A binder for this site has to cover exposed hydrophobic side chains while accommodating the arginines and glutamates around them and the backbone groups of an open strand edge. The target is a LytR/AlgR family response regulator transcription factor from Bifidobacterium, possibly a single domain of it.

Target sequence: MRIPLADIRYLDVRRNYVTVHADRDYTVKRPLGEFEAELGDGFCRVGRAMIVNLRRIRCVGRSSVQLTDGTTLPLPRGAYEPLNRAIIDQT

Starting minibinder, 74 residues: SKDEKEYAEFLNSPDFKELLKEYKKNGPKAVLEKLFKEAKETGSEKANIYLLYIHRFYKEETGKEIDKYYKVKQ

The two are predicted to dock like this:
């Protein structure tokens, strides 16, 4: 199964199941770290449980990140600076 | 969509015209750094939204999207 990278909004993990939130949800039993390595620079690890597509961010707040589709995700403590830095470093 | 409409409105705004002057003078990274500093120091949501808009403008100006795929393994 192939998913265009541009379609992936974010990934999250619960236990050992990663959900890829794209045009639909794809759930697989794989460690989040394997996705982080495979997805590359357009994606950023956020805390222990999440990877976000930097192209899909509308706004990074101090306690939440809003995606371009209106989804609001909780932002773990300490993620505000690194997430903004990741965006800037790709410029 | 609402996001696309808001972005288009931004590109036609006086704020973008001012940011674009700085962008052309000092480059996109300098603009993003300035917006991030403003967002941190003031708590401005607007400054961070503009940061993301300028980042998008940079990507669209400089890069052609090459279709890449992630292969989901079962």

The binder's third and fourth helices lie against the target's C-terminal helix and the segment around target C59, while a short binder strand pairs with the target's N-terminus. Every structure and binding outcome here comes from computational prediction, not measurement. Each design mutates the reference, the best binder so far, and residues belong to the binder unless marked as the target's.

Q: K40, in helix 3, forms a salt bridge with target E81, and H55, in helix 4, rests on target I87. What does K40→Y + H55→Y do?

A: Predicted binding is reduced. Y40 hydrogen-bonds to target E81, and Y55 to the backbone of target L54. In this background the new bonds may not repay the loss of salt bridges, including one between E6 and target R58.

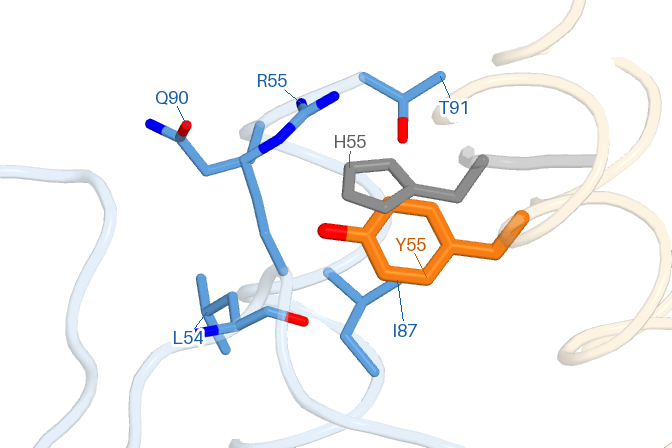
H55→Y near target L54, R55 and I87, with the old side chain gray, the new one orange and target residues blue. Dashes in these pictures mark polar contacts in a single prediction; a bond that most other predictions lack is treated as absent in the text.

Q: H55 touches target I87, while Y70, on the strand, lies against target F35, E38 and L39. How does H55→Y + Y70→R fare?

A: It is a poorer predicted binder. Y55 keeps the histidine's contact, but R70 leaves target F35 and L39, and its backbone pairing moves from target I3 to L5. Arginine probably suits this largely hydrophobic patch less than a ring does.

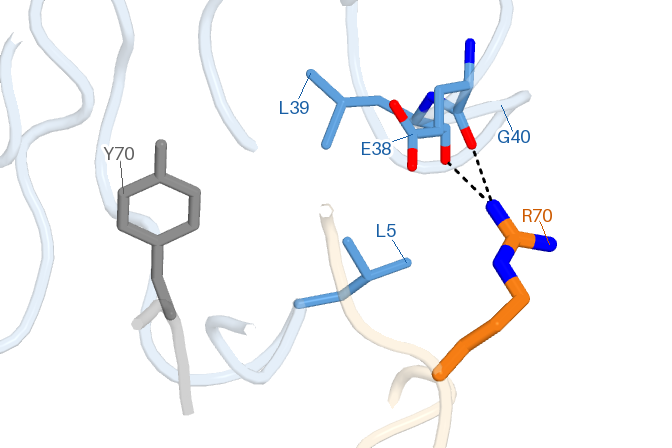
Y70→R near target L5, E38 and L39, with the old binder laid onto the new pose.

Q: K40 meets target R62, Y80 and E81, and strand residue Y69 covers target R2, I3 and P4. What follows from K40→Y + Y69→P?

A: Predicted binding is greatly reduced, and no reliable complex emerges. Proline may distort the strand as well as removing a ring, though its effect is not isolated.

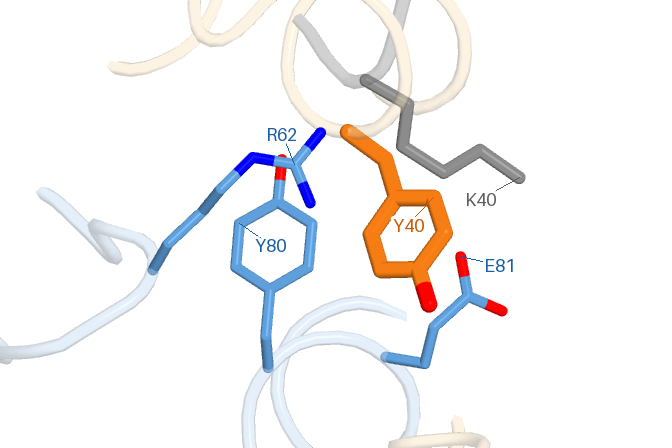
K40→Y superimposed on the earlier pose, beside target R62, Y80 and E81.

Q: A39, in helix 3, only grazes target R62 and Y80. K59, in helix 4, sits near target R55 and hydrogen-bonds to the backbone of target Q90. What about A39→W + K59→E?

A: This is a much poorer predicted binder, with no dependable placement. Glutamate should complement the arginine, so crowding by tryptophan is a plausible but untested cause.

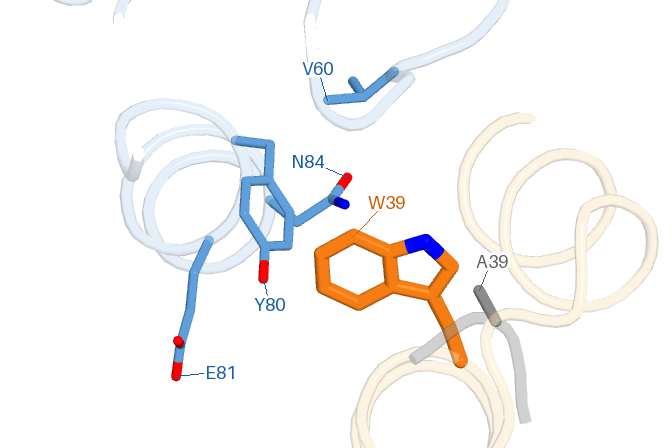
A39→W with target V60, Y80, E81 and N84.

Q: H55 contacts target I87, and K59 holds a positive charge beside target R55. What does H55→Y + K59→L do?

A: Predicted binding is improved, and this design replaces the start as the reference. Y55 spans target I87 and Q90, while L59 lies against target R55. Relief of charge repulsion and broader packing may both contribute. H55→Y has also appeared in poorer designs, so the accompanying mutation matters.

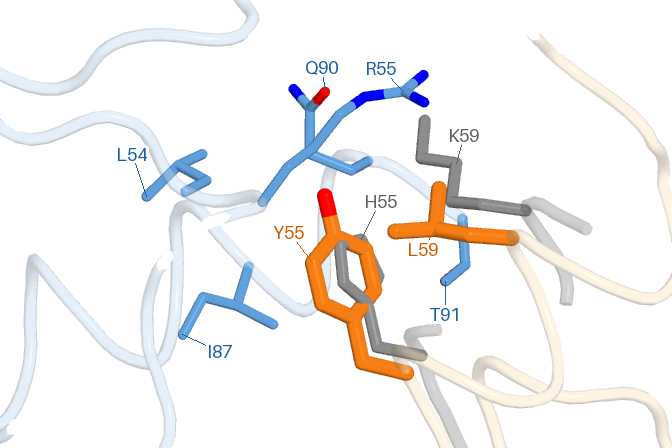
H55→Y and K59→L with target L54, R55, I87 and Q90.

Q: L32, in helix 3, touches target I88 and T91, and Y55 covers target I87 and Q90. How does L32→I + Y55→I compare?

A: It is expected to reduce affinity sharply. I32 retains only target I88, while I55 touches target I87, I88 and T91 but not Q90. A branched aliphatic side chain may be a poor substitute for the long, flat tyrosine.

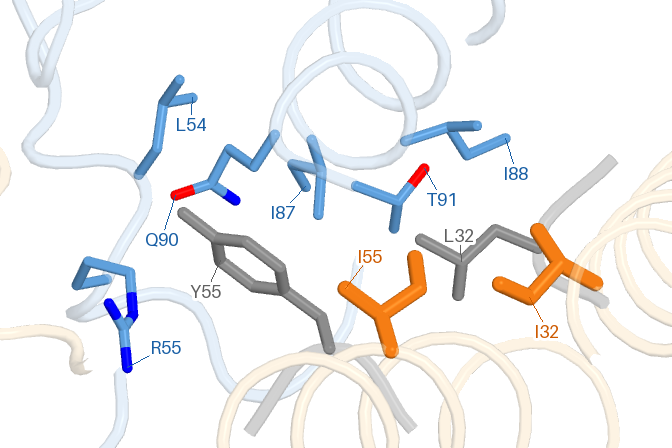
Y55→I and L32→I with target I87, I88, Q90 and T91.

Q: L32 sits on target I88 and T91, and K40 pairs with target E81. What comes of L32→V + K40→Y?

A: The result is a better predicted binder and becomes the reference. V32 keeps the leucine's partners, while Y40 lies against target Y80 and E81 and hydrogen-bonds to the latter. Since K40→Y also featured in poorer designs, any benefit from its ring may depend on the smaller V32 or on the changes in helix 4.

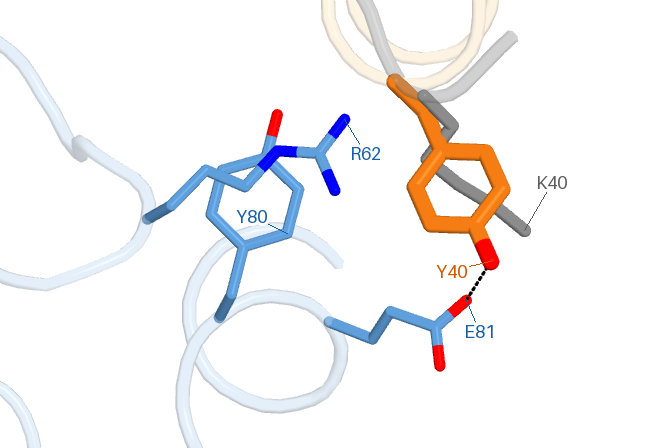
K40→Y with target R62, Y80 and E81.

Q: E6, in helix 1, forms a salt bridge with target R58. F36, in helix 3, nestles among target Y80, E81, N84 and I88. What does E6→Q + F36→R do?

A: Predicted binding is greatly reduced, and the binder's position becomes uncertain. Losing the ring, losing the salt bridge, or both could explain it.

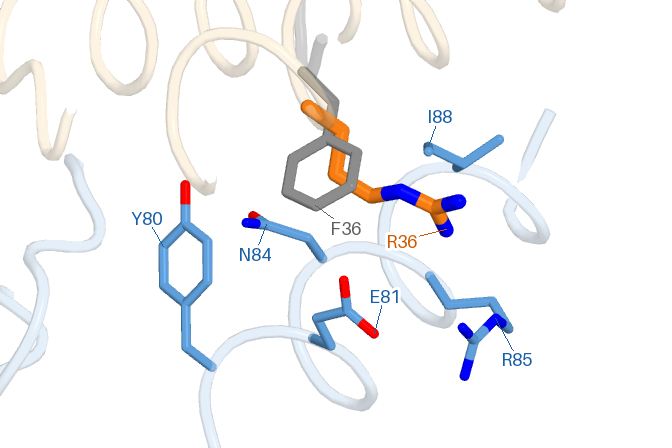
F36→R with target Y80, E81, N84, R85 and I88.

Q: L52, in helix 4, contacts target I57, R58 and I87, whereas loop residue D67 has no consistent partner. What about L52→N + D67→G?

A: Predicted binding is essentially unchanged, so the reference stays. N52 touches target C59 and hydrogen-bonds to the backbone of target V60. New hydrogen bonds here and elsewhere may offset the lost hydrophobic packing.

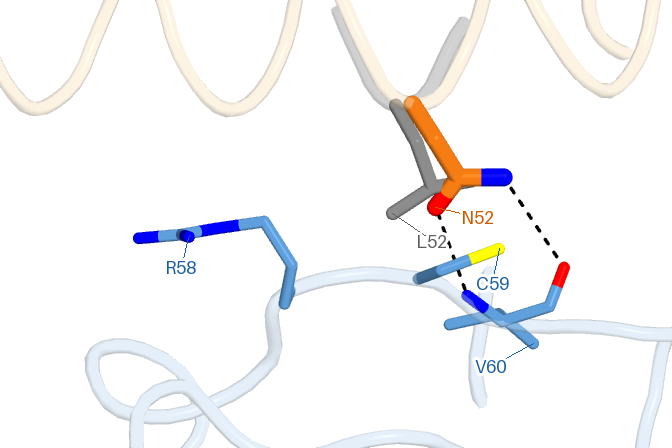
L52→N near target R58, C59 and V60, with the old binder laid onto the new pose.

Q: In helix 4, L51 touches target I87 and L59 touches target R55. How does L51→T + L59→I fare?

A: It is a much poorer predicted binder. I59 still reaches target R55, but T51 makes no steady contact, and F36 loses target Y80 and E81. Both new residues are β-branched, which may unsettle the helix and nearby packing.

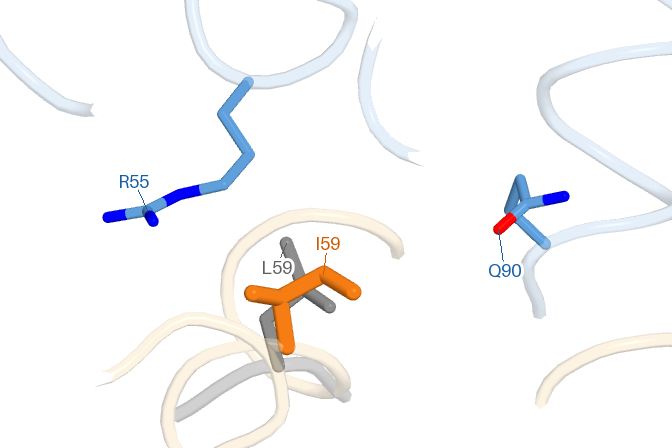
L59→I with target R55 and Q90.

Q: F36 lies among target Y80, E81, N84 and I88, and Y55 now touches target L54, I87 and Q90. What follows from F36→Y + Y55→N?

A: A large loss of affinity is expected, and no trustworthy arrangement is found. The added hydroxyl may not fit at position 36, or asparagine may cover too little surface at 55.

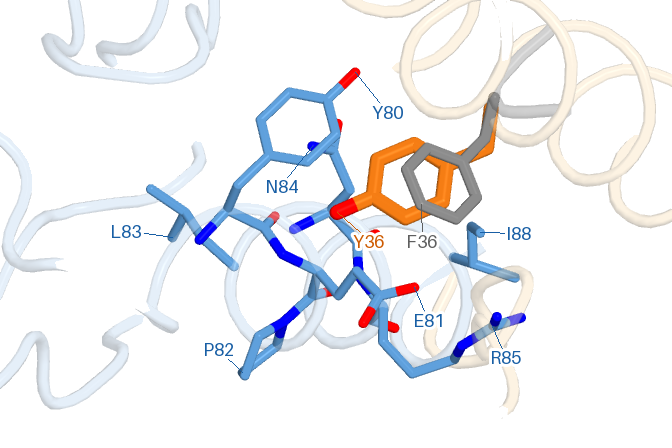
F36→Y superimposed on the earlier pose, beside target Y80, E81, N84 and I88.

Q: Y58, in helix 4, rests on target T91, and Y69 on target R2, I3 and P4. What does Y58→L + Y69→M do?

A: Predicted binding is greatly reduced, leaving the complex poorly defined. Both replacements are hydrophobic, which suggests that tyrosine's shape or hydroxyl matters at one or both positions.

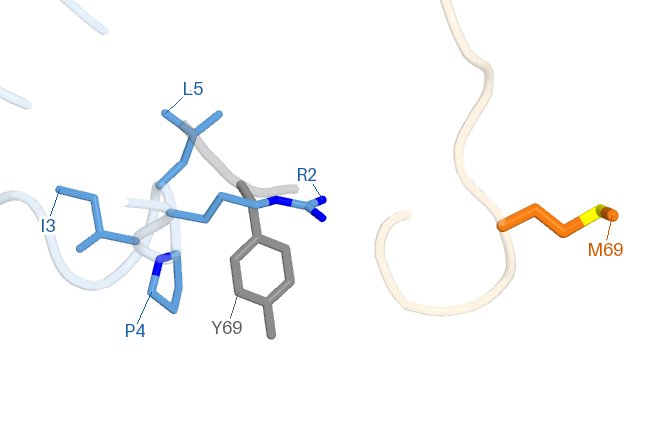
Y69→M superimposed on the earlier pose, beside target R2, I3, P4 and L5.

Q: Y55 contacts target L54, I87 and Q90, while strand residue K71 merely brushes target M1 and R2. How does Y55→F + K71→F compare?

A: It is a poorer predicted binder. F55 keeps the same partners and F71 settles against target R2, so the local contacts do not explain the result. The loss of N48's hydrogen bond to target N84 may contribute.

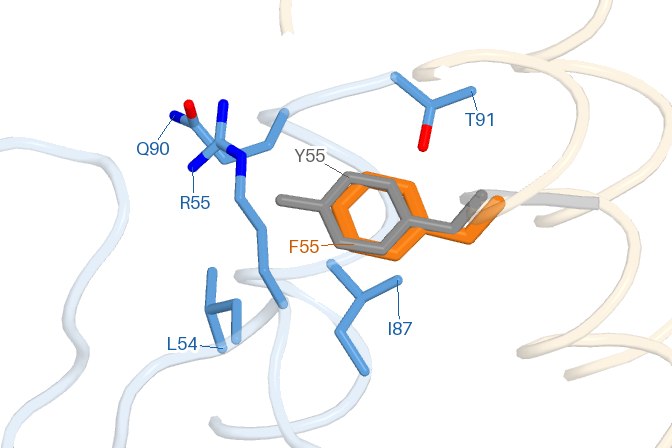
Y55→F with target L54, R55, I87 and Q90.

Q: A39 lies at the fringe of target R62 and Y80. V72, on the strand, pairs with the backbone of target M1 and touches target I3. What about A39→L + V72→L?

A: This pair is expected to reduce affinity greatly, and the binder cannot be placed reliably. Both designs that enlarge A39 fare badly, hinting at limited room, although leucine also favors strands less than valine does.

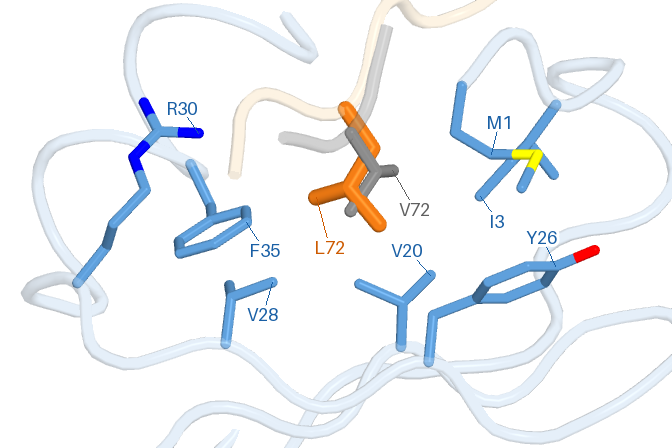
V72→L with target M1, I3, Y26 and V28.

Q: Y55 covers target L54, I87 and Q90, and loop residue I66 touches target L5 and R55. What comes of Y55→L + I66→E?

A: Predicted binding is much reduced. L55 retains only target Q90, and E66 has no lasting contact, even with target R55. Lost hydrophobic coverage at both positions is the likely cause.

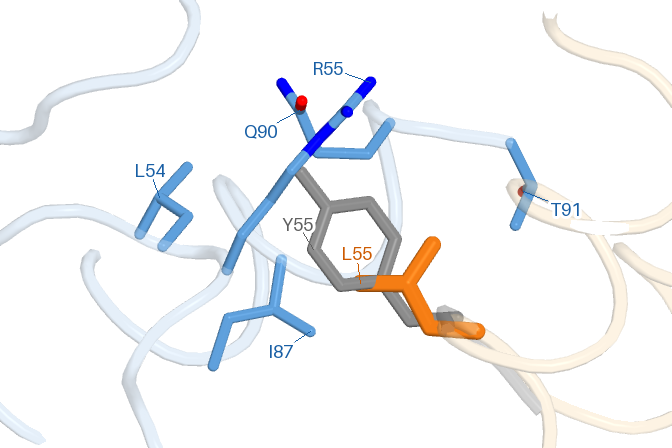
Y55→L with target L54, R55, I87 and Q90.

Q: Y40 engages target R62, Y80 and E81, while loop residue K68 touches target L5 and pairs with its backbone. What does Y40→A + K68→M do?

A: It gives a far poorer predicted binder with an uncertain binding mode. Methionine could in principle keep the backbone bond, so the missing ring is the more obvious suspect, though the mutations are not separated.

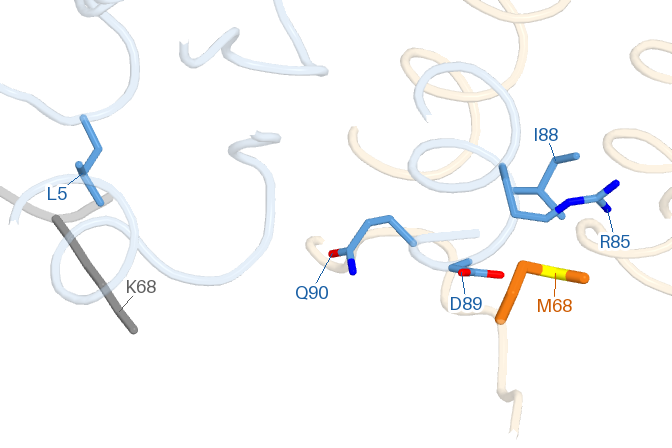
K68→M superimposed on the earlier pose, with target L5, R85, I88, D89 and Q90.

Q: K29, in helix 3, hydrogen-bonds to the backbone of target I88 and T91, and Y55 meets target L54, I87 and Q90. How does K29→A + Y55→F fare?

A: Predicted binding is greatly reduced, without a convincing complex. The drop exceeds that of the other Y55→F design, suggesting that the lysine's bonds to the end of the target helix are useful.

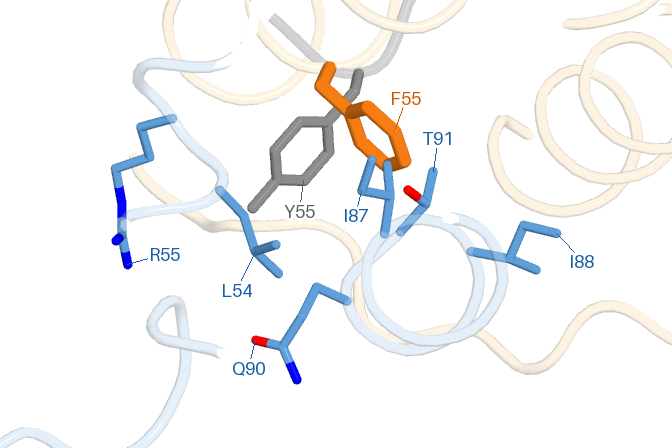
Y55→F superimposed on the earlier pose, beside target L54, I87, I88 and Q90.

Q: F36 contacts target Y80, E81, N84 and I88, and I49, in helix 4, touches target C59. What follows from F36→D + I49→D?

A: Affinity is expected to fall steeply, and no credible docking results. Burying carboxylates in place of hydrophobic groups is probably costly, and D36 may also repel target E81.

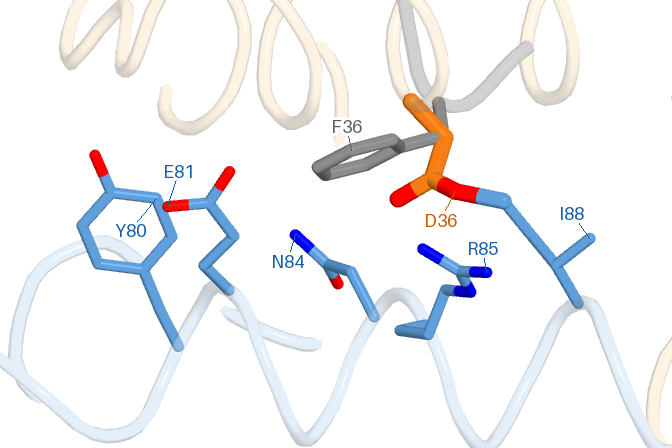
F36→D with target Y80, E81, N84, R85 and I88.

The best design overall carries L32→V + K40→Y + H55→Y + K59→L. It is a far better predicted binder than the start, and its interface is modelled with confidence.

Final sequence: SKDEKEYAEFLNSPDFKELLKEYKKNGPKAVVEKLFKEAYETGSEKANIYLLYIYRFYLEETGKEIDKYYKVKQ

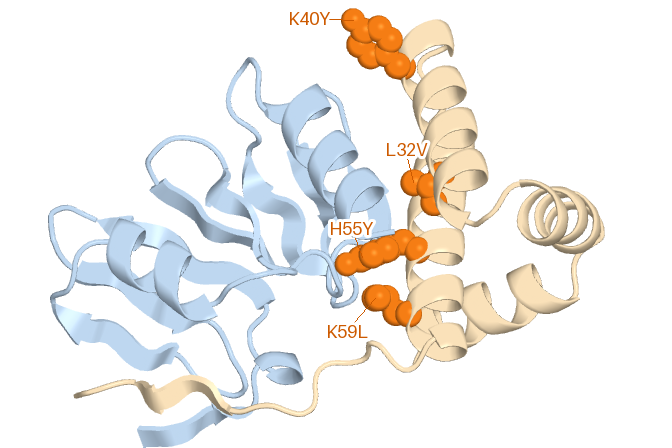
The final complex, with the target pale blue, the binder pale orange and side chains that differ from the start as orange spheres.

The predictions favor aromatic and aliphatic coverage of the target's C-terminal helix: F36 and Y40 at target Y80 and E81, V32 at target I88, L51 and Y55 at target I87, and Y58 at target T91. Beside target R55 they favor uncharged L59 and I66. Along the target's N-terminal strand, the best design keeps backbone pairing through K68, Y70 and V72, with rings at 69 and 70. K29 and N48 supply hydrogen bonds, E6 and E33 form salt bridges with target R58 and R85 respectively, and position 52 appears to tolerate asparagine.

Because the mutations come in pairs, these preferences are inferences, and the gains belong to combinations. With that caution, the predictions argue against charge at 36, 49, 66 or 70, bulk at 39, proline in the strand, trimming 29 or 40 to alanine, and replacing the tyrosine at 55.